Mutations in an antibody Fv directed at a CSD domain-containing protein

Target, a CSD domain-containing protein from Planococcaceae: MEGKVKSFDDGKGVGMITGDNGEDFFFEEIDINVDGFRKLNPGQPVKFTIYEGVADKERVATNVTLVF

Starting Fv, numbered sequentially along each chain: VH: QVQLLESGGKLVKPGGSLRLSCAASGFAFDDRAMIWIRQAPGKGLEWISYINFFGHKMIYADSLMGRFTISRDNAKNSLYLQMNSLRTEDTAVYYCARDRSGFGALTDDDDDFQHWGQGTLVTVSS VL: DIVMTQSPLSLPVTPGEPASISCRSSQSFDYGSSRYDLEWYLQKPGQSPQLLIYLPPGGQSGVPDRFSGSGSGTDFTLKISRVEAEDAGVYYCMQSHRFPITFGGGTKVEIK

The predicted pose of the binder on its target:
């Protein structure tokens, strides 16, 4: 799915993505799959995989990559 | 009150295997990443491994050379370290610790510290 | 990997005197957006390490006022304004900003 970074807390290494479907997804720094990147800025276009194994939590994004 | 209790440390021969456990209580275990750290006798601290809050991503120190596997069971509030092909240099006290990262980091602004267990001793000797 | 280098390795101190411990990183951290670039741990004899202080400066919780941390770029310092007997132990700096997580080699503080 594609979306845009909504927020990122650099100190805690966690953030939120608003998907193109209008839903918000939680992501962690460890799931930023781009060499040389350890944080993303609000507004950055991204691709990501929805991880459904965390059904009792906020929806989670994994394999977060940049879209140019 | 956060509590972490490591267990399973014992004497093993080189080439052997051992599984360590870490029982967690006093926090939402399934909201936090967890780490293993070790300390050889009379030596400093060495990070070993990291697992994210839902067990999808695992990261290992290169010095382990693929011999160790971190895992978690969030239903049992438990963290594990499977150690294979043990060597004498793996002799250490092994600590589990709660990392600050994970889903709970969005909401836990007033609990900002890592918490470590008391450790379990692994001795690898002939 | 970020290498953390501590000095001195051993620090004998008379009670009531100040102490200073240095930690240097092989790479600069990004301090503009991180609250926990560097941490200081104290391992008292026979105990597990315990979080003592975290940086950037101003981030202290439950730590006596005699402990303070400072530094930027690659150079970091833990200061104890007046050492007490209970401060004896090994002090470690740790970075958790990037994987792999790495520790300094430790500084043993001994009370004379």
């Amino acid at each position: 799915m594609e979306g845009k970074v909504k927020s990122f807390d650099d100190g805690k290494g966690v953030g939120m993505i608003t998907g193109d479907n209008g839903e918000d997804f939680f992501f962690e720094e460890i799931d930023i799959n781009v060499d040389g990147f350890r944080k993303l800025n609000p507004g950055q276009p991204v691709k990501f995989t929805i991880y459904e194994g965390v059904a009792d939590k906020e929806r989670v994004a994994t394999n977060v990559t940049l879209v140019f | 009150q956060v509590q972490l209790l490591e267990s399973g440390g014992k004497l093993v021969k080189p080439g052997g295997s051992l599984r360590l456990s870490c029982a967690a209580s006093g926090f939402a275990f399934d909201d936090r990443a967890m780490i293993w750290i070790r300390q050889a006798p009379g030596k400093g601290l060495e990070w070993i491994s990291y697992i994210n809050f839902f067990g999808h991503k695992m990261i290992y120190a290169d010095s382990l050379m693929g011999r160790f596997t971190i895992s978690r069971d969030n239903a049992k509030n438990s963290l594990y370290l499977q150690m294979n092909s043990l060597r004498t240099e793996d002799t250490a006290v092994y600590y589990c610790a709660r990392d600050r990262s994970g889903f709970g980091a969005l909401t836990d602004d007033d609990d900002d510290f890592q918490h470590w267990g008391q450790g379990t001793l692994v001795t690898v000797s002939s | 990997d970020i290498v953390m280098t501590q000095s001195p390795l051993s620090l004998p101190v008379t009670p009531g005197e100040p102490a200073s411990i240095s930690c240097r990183s092989s790479q600069s951290f990004d301090y503009g957006s991180s609250r926990y670039d560097l941490e200081w741990y104290l391992q008292k004899p026979g105990q597990s390490p315990q979080l003592l202080i975290y940086l950037p400066p101003g981030g202290q919780s439950g730590v006596p006022d005699r402990f303070s941390g400072s530094g930027s770029g690659t150079d970091f310092t833990l200061k104890i304004s007046r050492v007490e007997a209970e401060d004896a132990g090994v002090y470690y700096c740790m970075q958790s900003h990037r994987f792999p997580i790495t520790f300094g080699g430790g500084t043993k503080v001994e009370i004379k």

All structures and effects on binding are computed rather than measured.

The first design carries heavy Asp30→Glu, Asn52→Ser and Phe54→Ser, and predicted affinity goes down. In the parent sequence, heavy Asp30 forms a salt bridge with target Lys57, heavy Asn52 hydrogen-bonds to target Glu28, and heavy Phe54 rests against target Tyr51, Val54 and Val60. Serines may be too short to keep the CDR-H2 contacts, but the variant cannot be placed reliably.

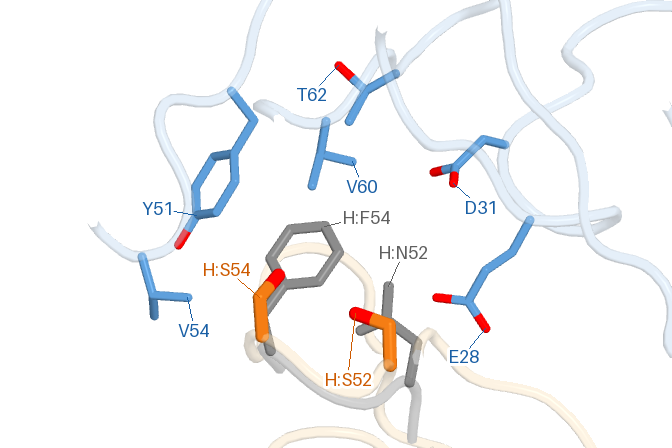
Heavy Phe54→Ser and Asn52→Ser near target Glu28, Tyr51 and Val54, with old side chains gray, new ones orange and target residues blue. In every panel, a dashed line is a polar contact in that particular model; the description keeps to bonds found in a majority of the models.

With light Ser33→Asn and Ser34→Val, the Fv is predicted to associate about as readily as the parent sequence, which is retained. Both CDR-L1 serines only graze the target around Asp10. The asparagine does likewise and the valine makes no lasting contact, suggesting little is at stake in either exchange.

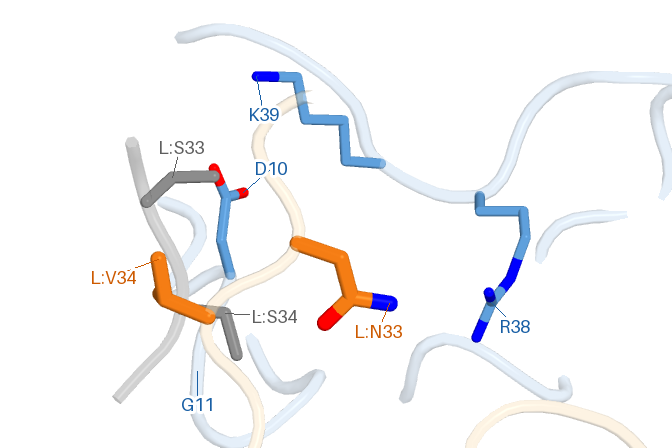
Light Ser33→Asn and Ser34→Val near target Asp10, Gly11, Arg38 and Lys39.

For heavy Asp30→Glu and Gly102→Thr with light His97→Arg, the computed verdict is worse. Heavy Gly102 originally brushes target Val14, Phe26 and Glu28, while light His97 lies against target Arg38. Threonine could crowd CDR-H3, and the two arginines could repel, but no dependable model of the complex supports either idea.

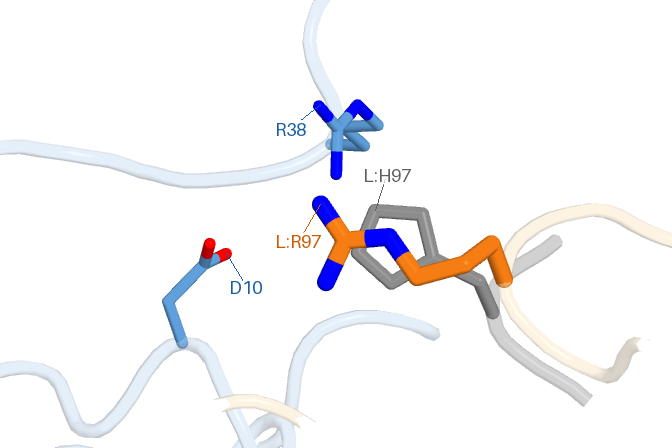
Light His97→Arg, overlaid on the parent pose, near target Asp10 and Arg38.

The design with heavy Phe53→Leu, His56→Tyr and Gly104→Phe is predicted to bind better and becomes the parent sequence. Heavy Leu53 still meets target Phe26 and Glu28, adding a backbone hydrogen bond to the latter. Where histidine packs only against target Thr62, heavy Tyr56 also reaches target Tyr51 and Val60 and hydrogen-bonds to target Asp31, a mixed surface suited to a ring bearing a hydroxyl. Heavy Phe104 merely skims target Glu58, and heavy Asp31 loses its salt bridge to target Lys57. The tyrosine plausibly contributes, but its effect is not isolated.

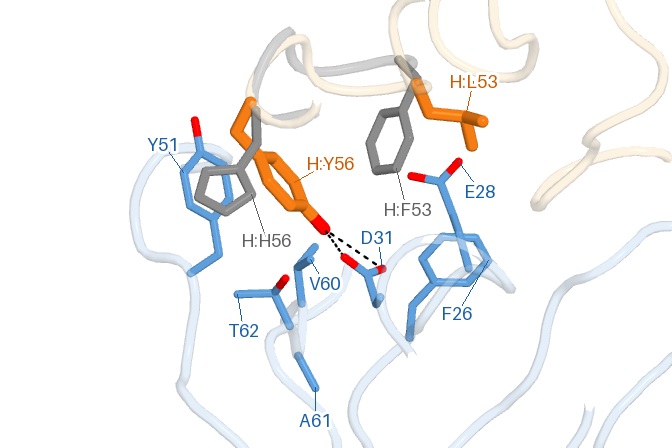
Heavy His56→Tyr and Phe53→Leu among target Phe26, Glu28, Asp31, Tyr51, Val60 and Thr62.

With heavy Phe103→His and Ala105→Ser, predicted affinity goes up, and both mutations are carried forward. Histidine preserves ring packing against target Phe26 and Glu58 and hydrogen-bonds to the glutamate, which a phenyl ring cannot do. The serine gives up a faint contact with target Lys12. Nearby, heavy Phe104 gains packing with target Val14 and Gly15 and a backbone hydrogen bond to target Lys12. A better-seated CDR-H3 may outweigh the loss of light-chain salt bridges to target Glu29 and Arg38.

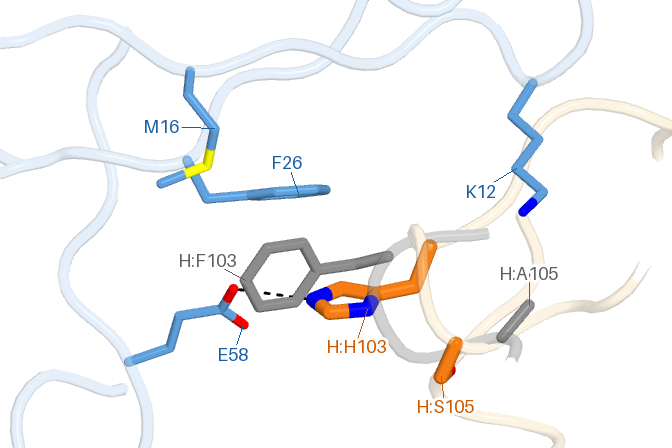
Heavy Phe103→His and Ala105→Ser near target Lys12, Met16, Phe26 and Glu58.

Heavy Tyr56→Leu and Arg100→Ile with light Arg35→Gln give an Fv expected to associate far less readily. No trustworthy pose emerges. Leucine cannot supply the tyrosine's hydrogen bond to target Asp31, and glutamine may disturb the hold of light Arg35 on target Gly11 and Lys12. Heavy Arg100 has only marginal contact with target Gly11 to lose.

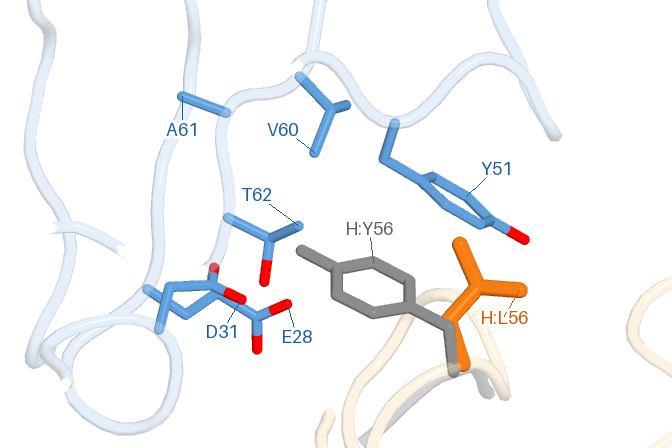
Heavy Tyr56→Leu, overlaid on the parent pose, near target Asp31, Tyr51, Val60 and Thr62.

For heavy Leu53→Tyr, Ile59→Val and Leu106→Asp, the prediction is far worse. The tyrosine still contacts target Phe26 and Glu28, but the backbone hydrogen bond to Glu28 disappears, and the shorter valine scarcely reaches target Ile30. Heavy Asp106 keeps a backbone hydrogen bond to target Lys12, though its charge may be costly to desolvate. Heavy Phe54 also leaves target Phe26 and heavy Lys57 releases target Asn63, suggesting that CDR-H2 loosens.

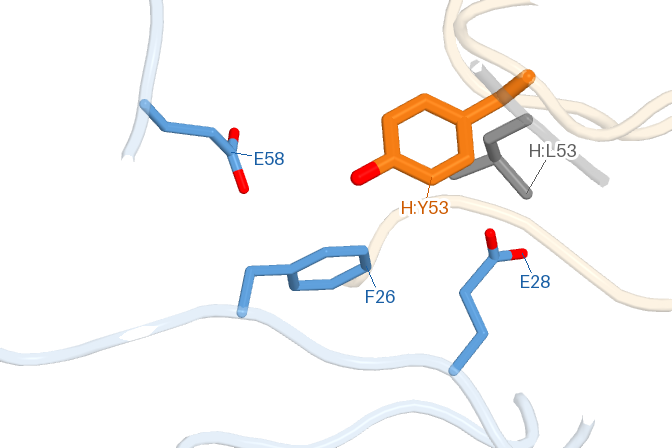
Heavy Leu53→Tyr beside target Phe26, Glu28 and Glu58.

Light Ser96→Arg with Arg98→Leu brings no clear predicted gain or loss, so the parent sequence stands. Light position 96 trades a backbone hydrogen bond to target Arg38 for a salt bridge with target Glu29, and the leucine firms up a glancing contact with target Gly36. Heavy Asp99 now lies near target Glu29, where repulsion may offset these additions.

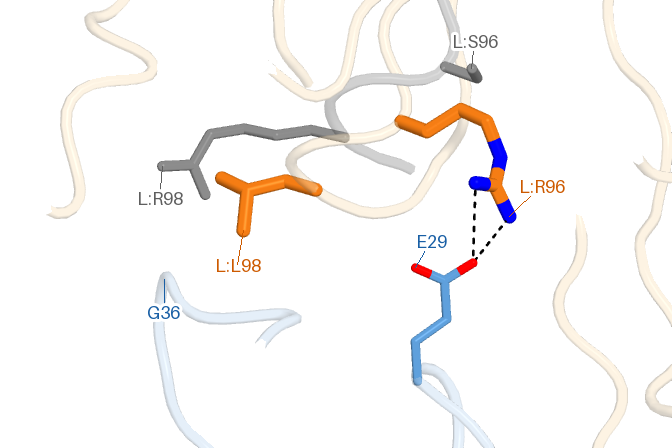
Light Ser96→Arg and Arg98→Leu near target Glu29 and Gly36.

For heavy Ile59→Val with light Gly32→Tyr and Ser34→Ala, predicted affinity rises, and all three enter the parent sequence. Light Tyr32 replaces a backbone hydrogen bond to target Lys39 with packing, and light Ala34 settles against target Arg38. The long hydrocarbon stems of these basic residues can accommodate such partners. Light Arg35 regains its salt bridge with target Glu29, despite approaching target Arg38. Heavy Val59 again has little contact with target Ile30, so it may simply be tolerated.

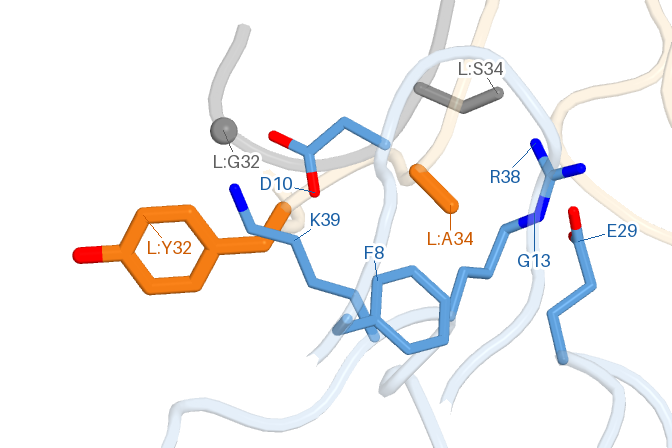
Light Gly32→Tyr and Ser34→Ala near target Asp10, Glu29, Arg38 and Lys39.

With heavy Phe54→Asn and Phe104→Leu plus light Arg35→Leu, the modelled Fv associates less readily. The asparagine retains target Val54 but loses Phe26 and Val60. Heavy Leu104 keeps most contacts of the ring it replaces, yet also loses target Phe26. Light Leu35 disengages, forfeiting the salt bridge to target Glu29. Both the reduced hydrophobic packing and the missing charge pair may contribute.

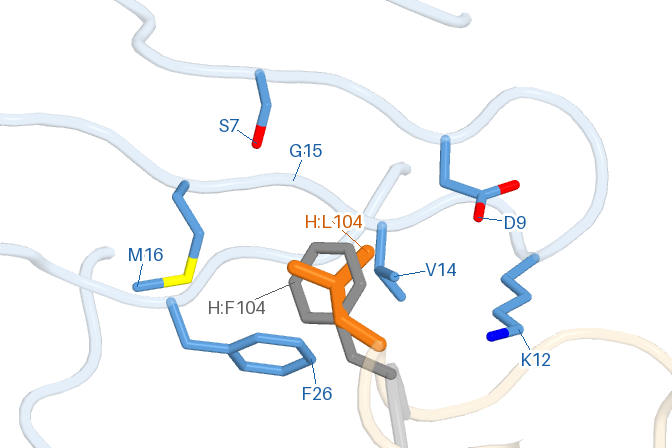
Heavy Phe104→Leu among target Asp9, Lys12, Val14, Gly15, Met16 and Phe26.

For heavy Asn52→Asp and Phe104→Leu with light Arg35→Leu, the computed result is worse. Aspartate puts a negative charge beside target Glu28, where the neutral amide forms a hydrogen bond. The Fv adopts a different pose, with heavy Leu104 against target Asp10, Phe37 and Lys39 and light Leu35 again disengaged. Repulsion may drive the shift, since the preceding design has both leucines without it.

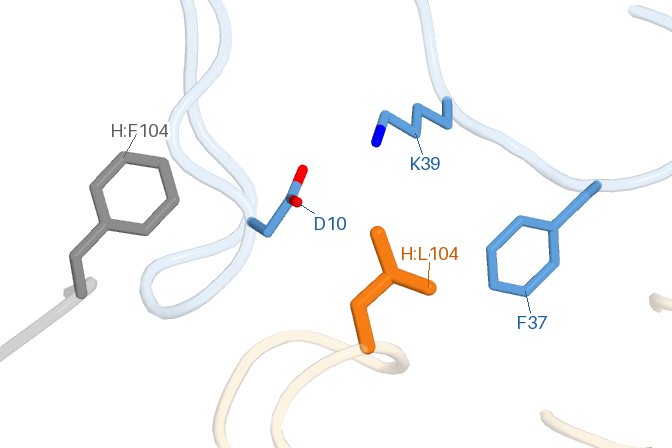
Heavy Phe104→Leu near target Asp10, Phe37 and Lys39, with the parent Fv overlaid on the variant's pose.

The heavy Tyr56→Arg and Lys57→Arg design is predicted to bind far worse and is dropped. Its placement is uncertain. In the parent sequence, heavy Tyr56 spans target Asp31, Tyr51, Val60 and Thr62, while heavy Lys57 lies along target Ile30 and hydrogen-bonds to target Asn63. Although arginine could pair with aspartate, it probably substitutes poorly for the ring's packing.

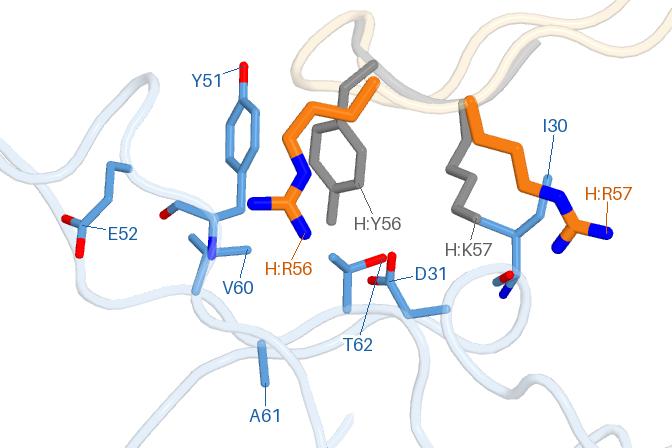
Heavy Tyr56→Arg and Lys57→Arg, overlaid on the parent pose, near target Ile30, Asp31, Tyr51 and Thr62.

With heavy Asn52→Arg, Lys57→Arg and Gly102→Asn, predicted affinity falls sharply. The original residues hydrogen-bond to target Glu28, Asn63 and Lys12, respectively, the glycine doing so backbone to backbone. Larger side chains may not fit, and CDR-H3 may need glycine's flexibility, but there is no reliable structure to confirm this.

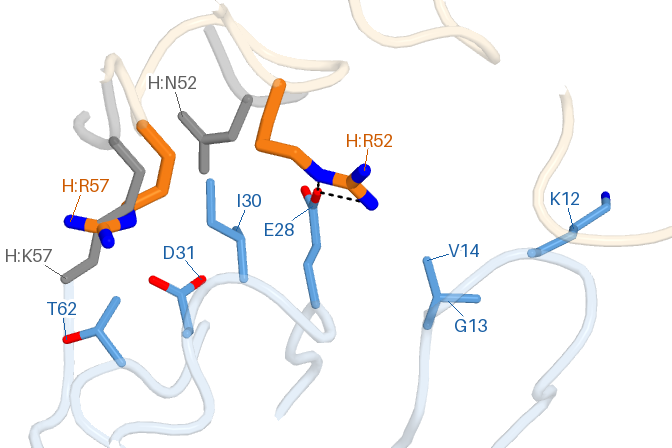
Heavy Asn52→Arg and Lys57→Arg with target Lys12, Glu28, Ile30 and Asp31.

Heavy Phe54→Arg with light His97→Asp is expected to associate much less readily than the parent sequence. Salt bridges do form, from heavy Arg54 to target Glu58 and from light Asp97 to target Arg38. However, heavy Arg54 abandons target Val54 and Val60 and approaches the like charge of target Lys57, while heavy Phe104 loses target Asp9 and Gly15. The charge pairs apparently cannot repay the lost packing.

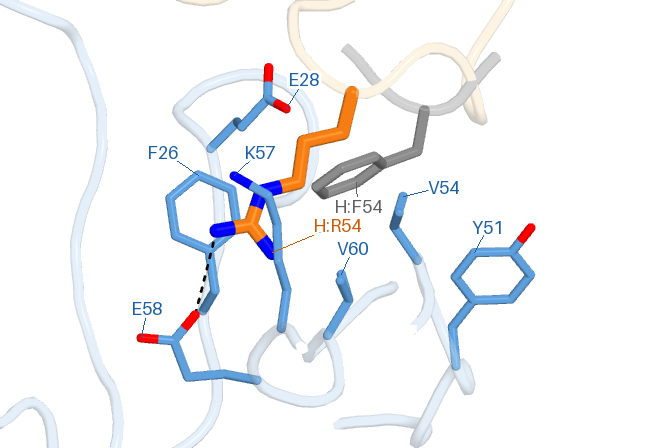
Heavy Phe54→Arg among target Phe26, Val54, Lys57, Glu58 and Val60.

For heavy Tyr56→Thr with light Tyr32→Arg and Ser96→Ile, the predicted outcome is far worse. Without a credible pose, the causes can only be inferred. Threonine is probably too small to span the surface beneath heavy Tyr56, light Arg32 would bring positive charge to target Lys39, and isoleucine might disturb the backbone hydrogen bond to target Arg38.

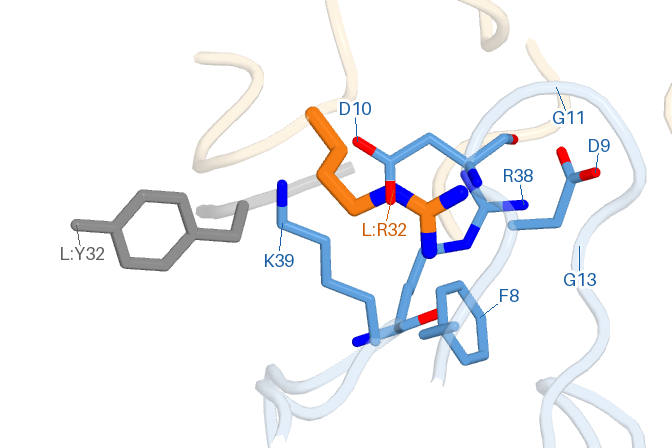
Light Tyr32→Arg, overlaid on the parent pose, near target Asp10, Arg38 and Lys39.

The best design overall combines heavy Phe53→Leu, His56→Tyr, Ile59→Val, Phe103→His, Gly104→Phe and Ala105→Ser with light Gly32→Tyr and Ser34→Ala. It is predicted to bind far better than the starting Fv, through a confidently modelled interface.

Its sequence is: VH: QVQLLESGGKLVKPGGSLRLSCAASGFAFDDRAMIWIRQAPGKGLEWISYINLFGYKMVYADSLMGRFTISRDNAKNSLYLQMNSLRTEDTAVYYCARDRSGHFSLTDDDDDFQHWGQGTLVTVSS VL: DIVMTQSPLSLPVTPGEPASISCRSSQSFDYYSARYDLEWYLQKPGQSPQLLIYLPPGGQSGVPDRFSGSGSGTDFTLKISRVEAEDAGVYYCMQSHRFPITFGGGTKVEIK

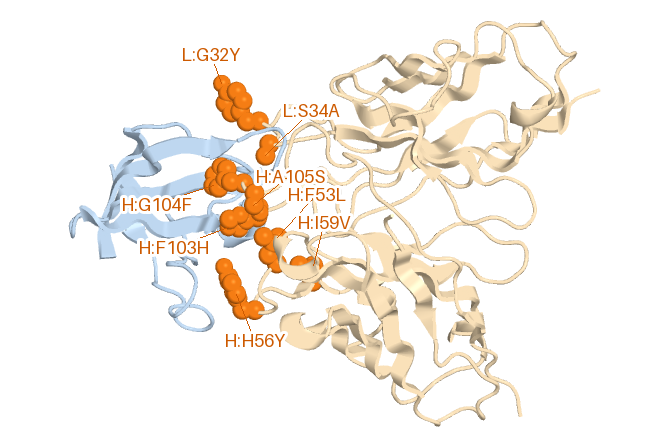
The whole complex, with the target pale blue, the Fv pale orange and side chains that differ from the start as orange spheres.

The predictions favor an interface carried by CDR-H2 and CDR-H3, with rings around target Phe26 and the neighboring valines. These are phenylalanine at heavy 54 and 104, and hydrogen-bonding rings where a target acid is near: tyrosine at heavy 56 and histidine at heavy 103. They also favor neutral heavy Asn52 and Leu53 beside target Glu28, heavy Lys57 along target Ile30, and heavy Gly102 against the backbone of target Lys12. In CDR-L1, they favor uncharged light Tyr32 and Ala34 against target Lys39 and Arg38, with light Arg35 paired to target Glu29.

They disfavor replacing those rings with smaller or charged side chains, even for a new salt bridge, as well as charging heavy position 52 or enlarging heavy position 102. Because every design changes several residues, these preferences are inferred from combinations rather than established singly.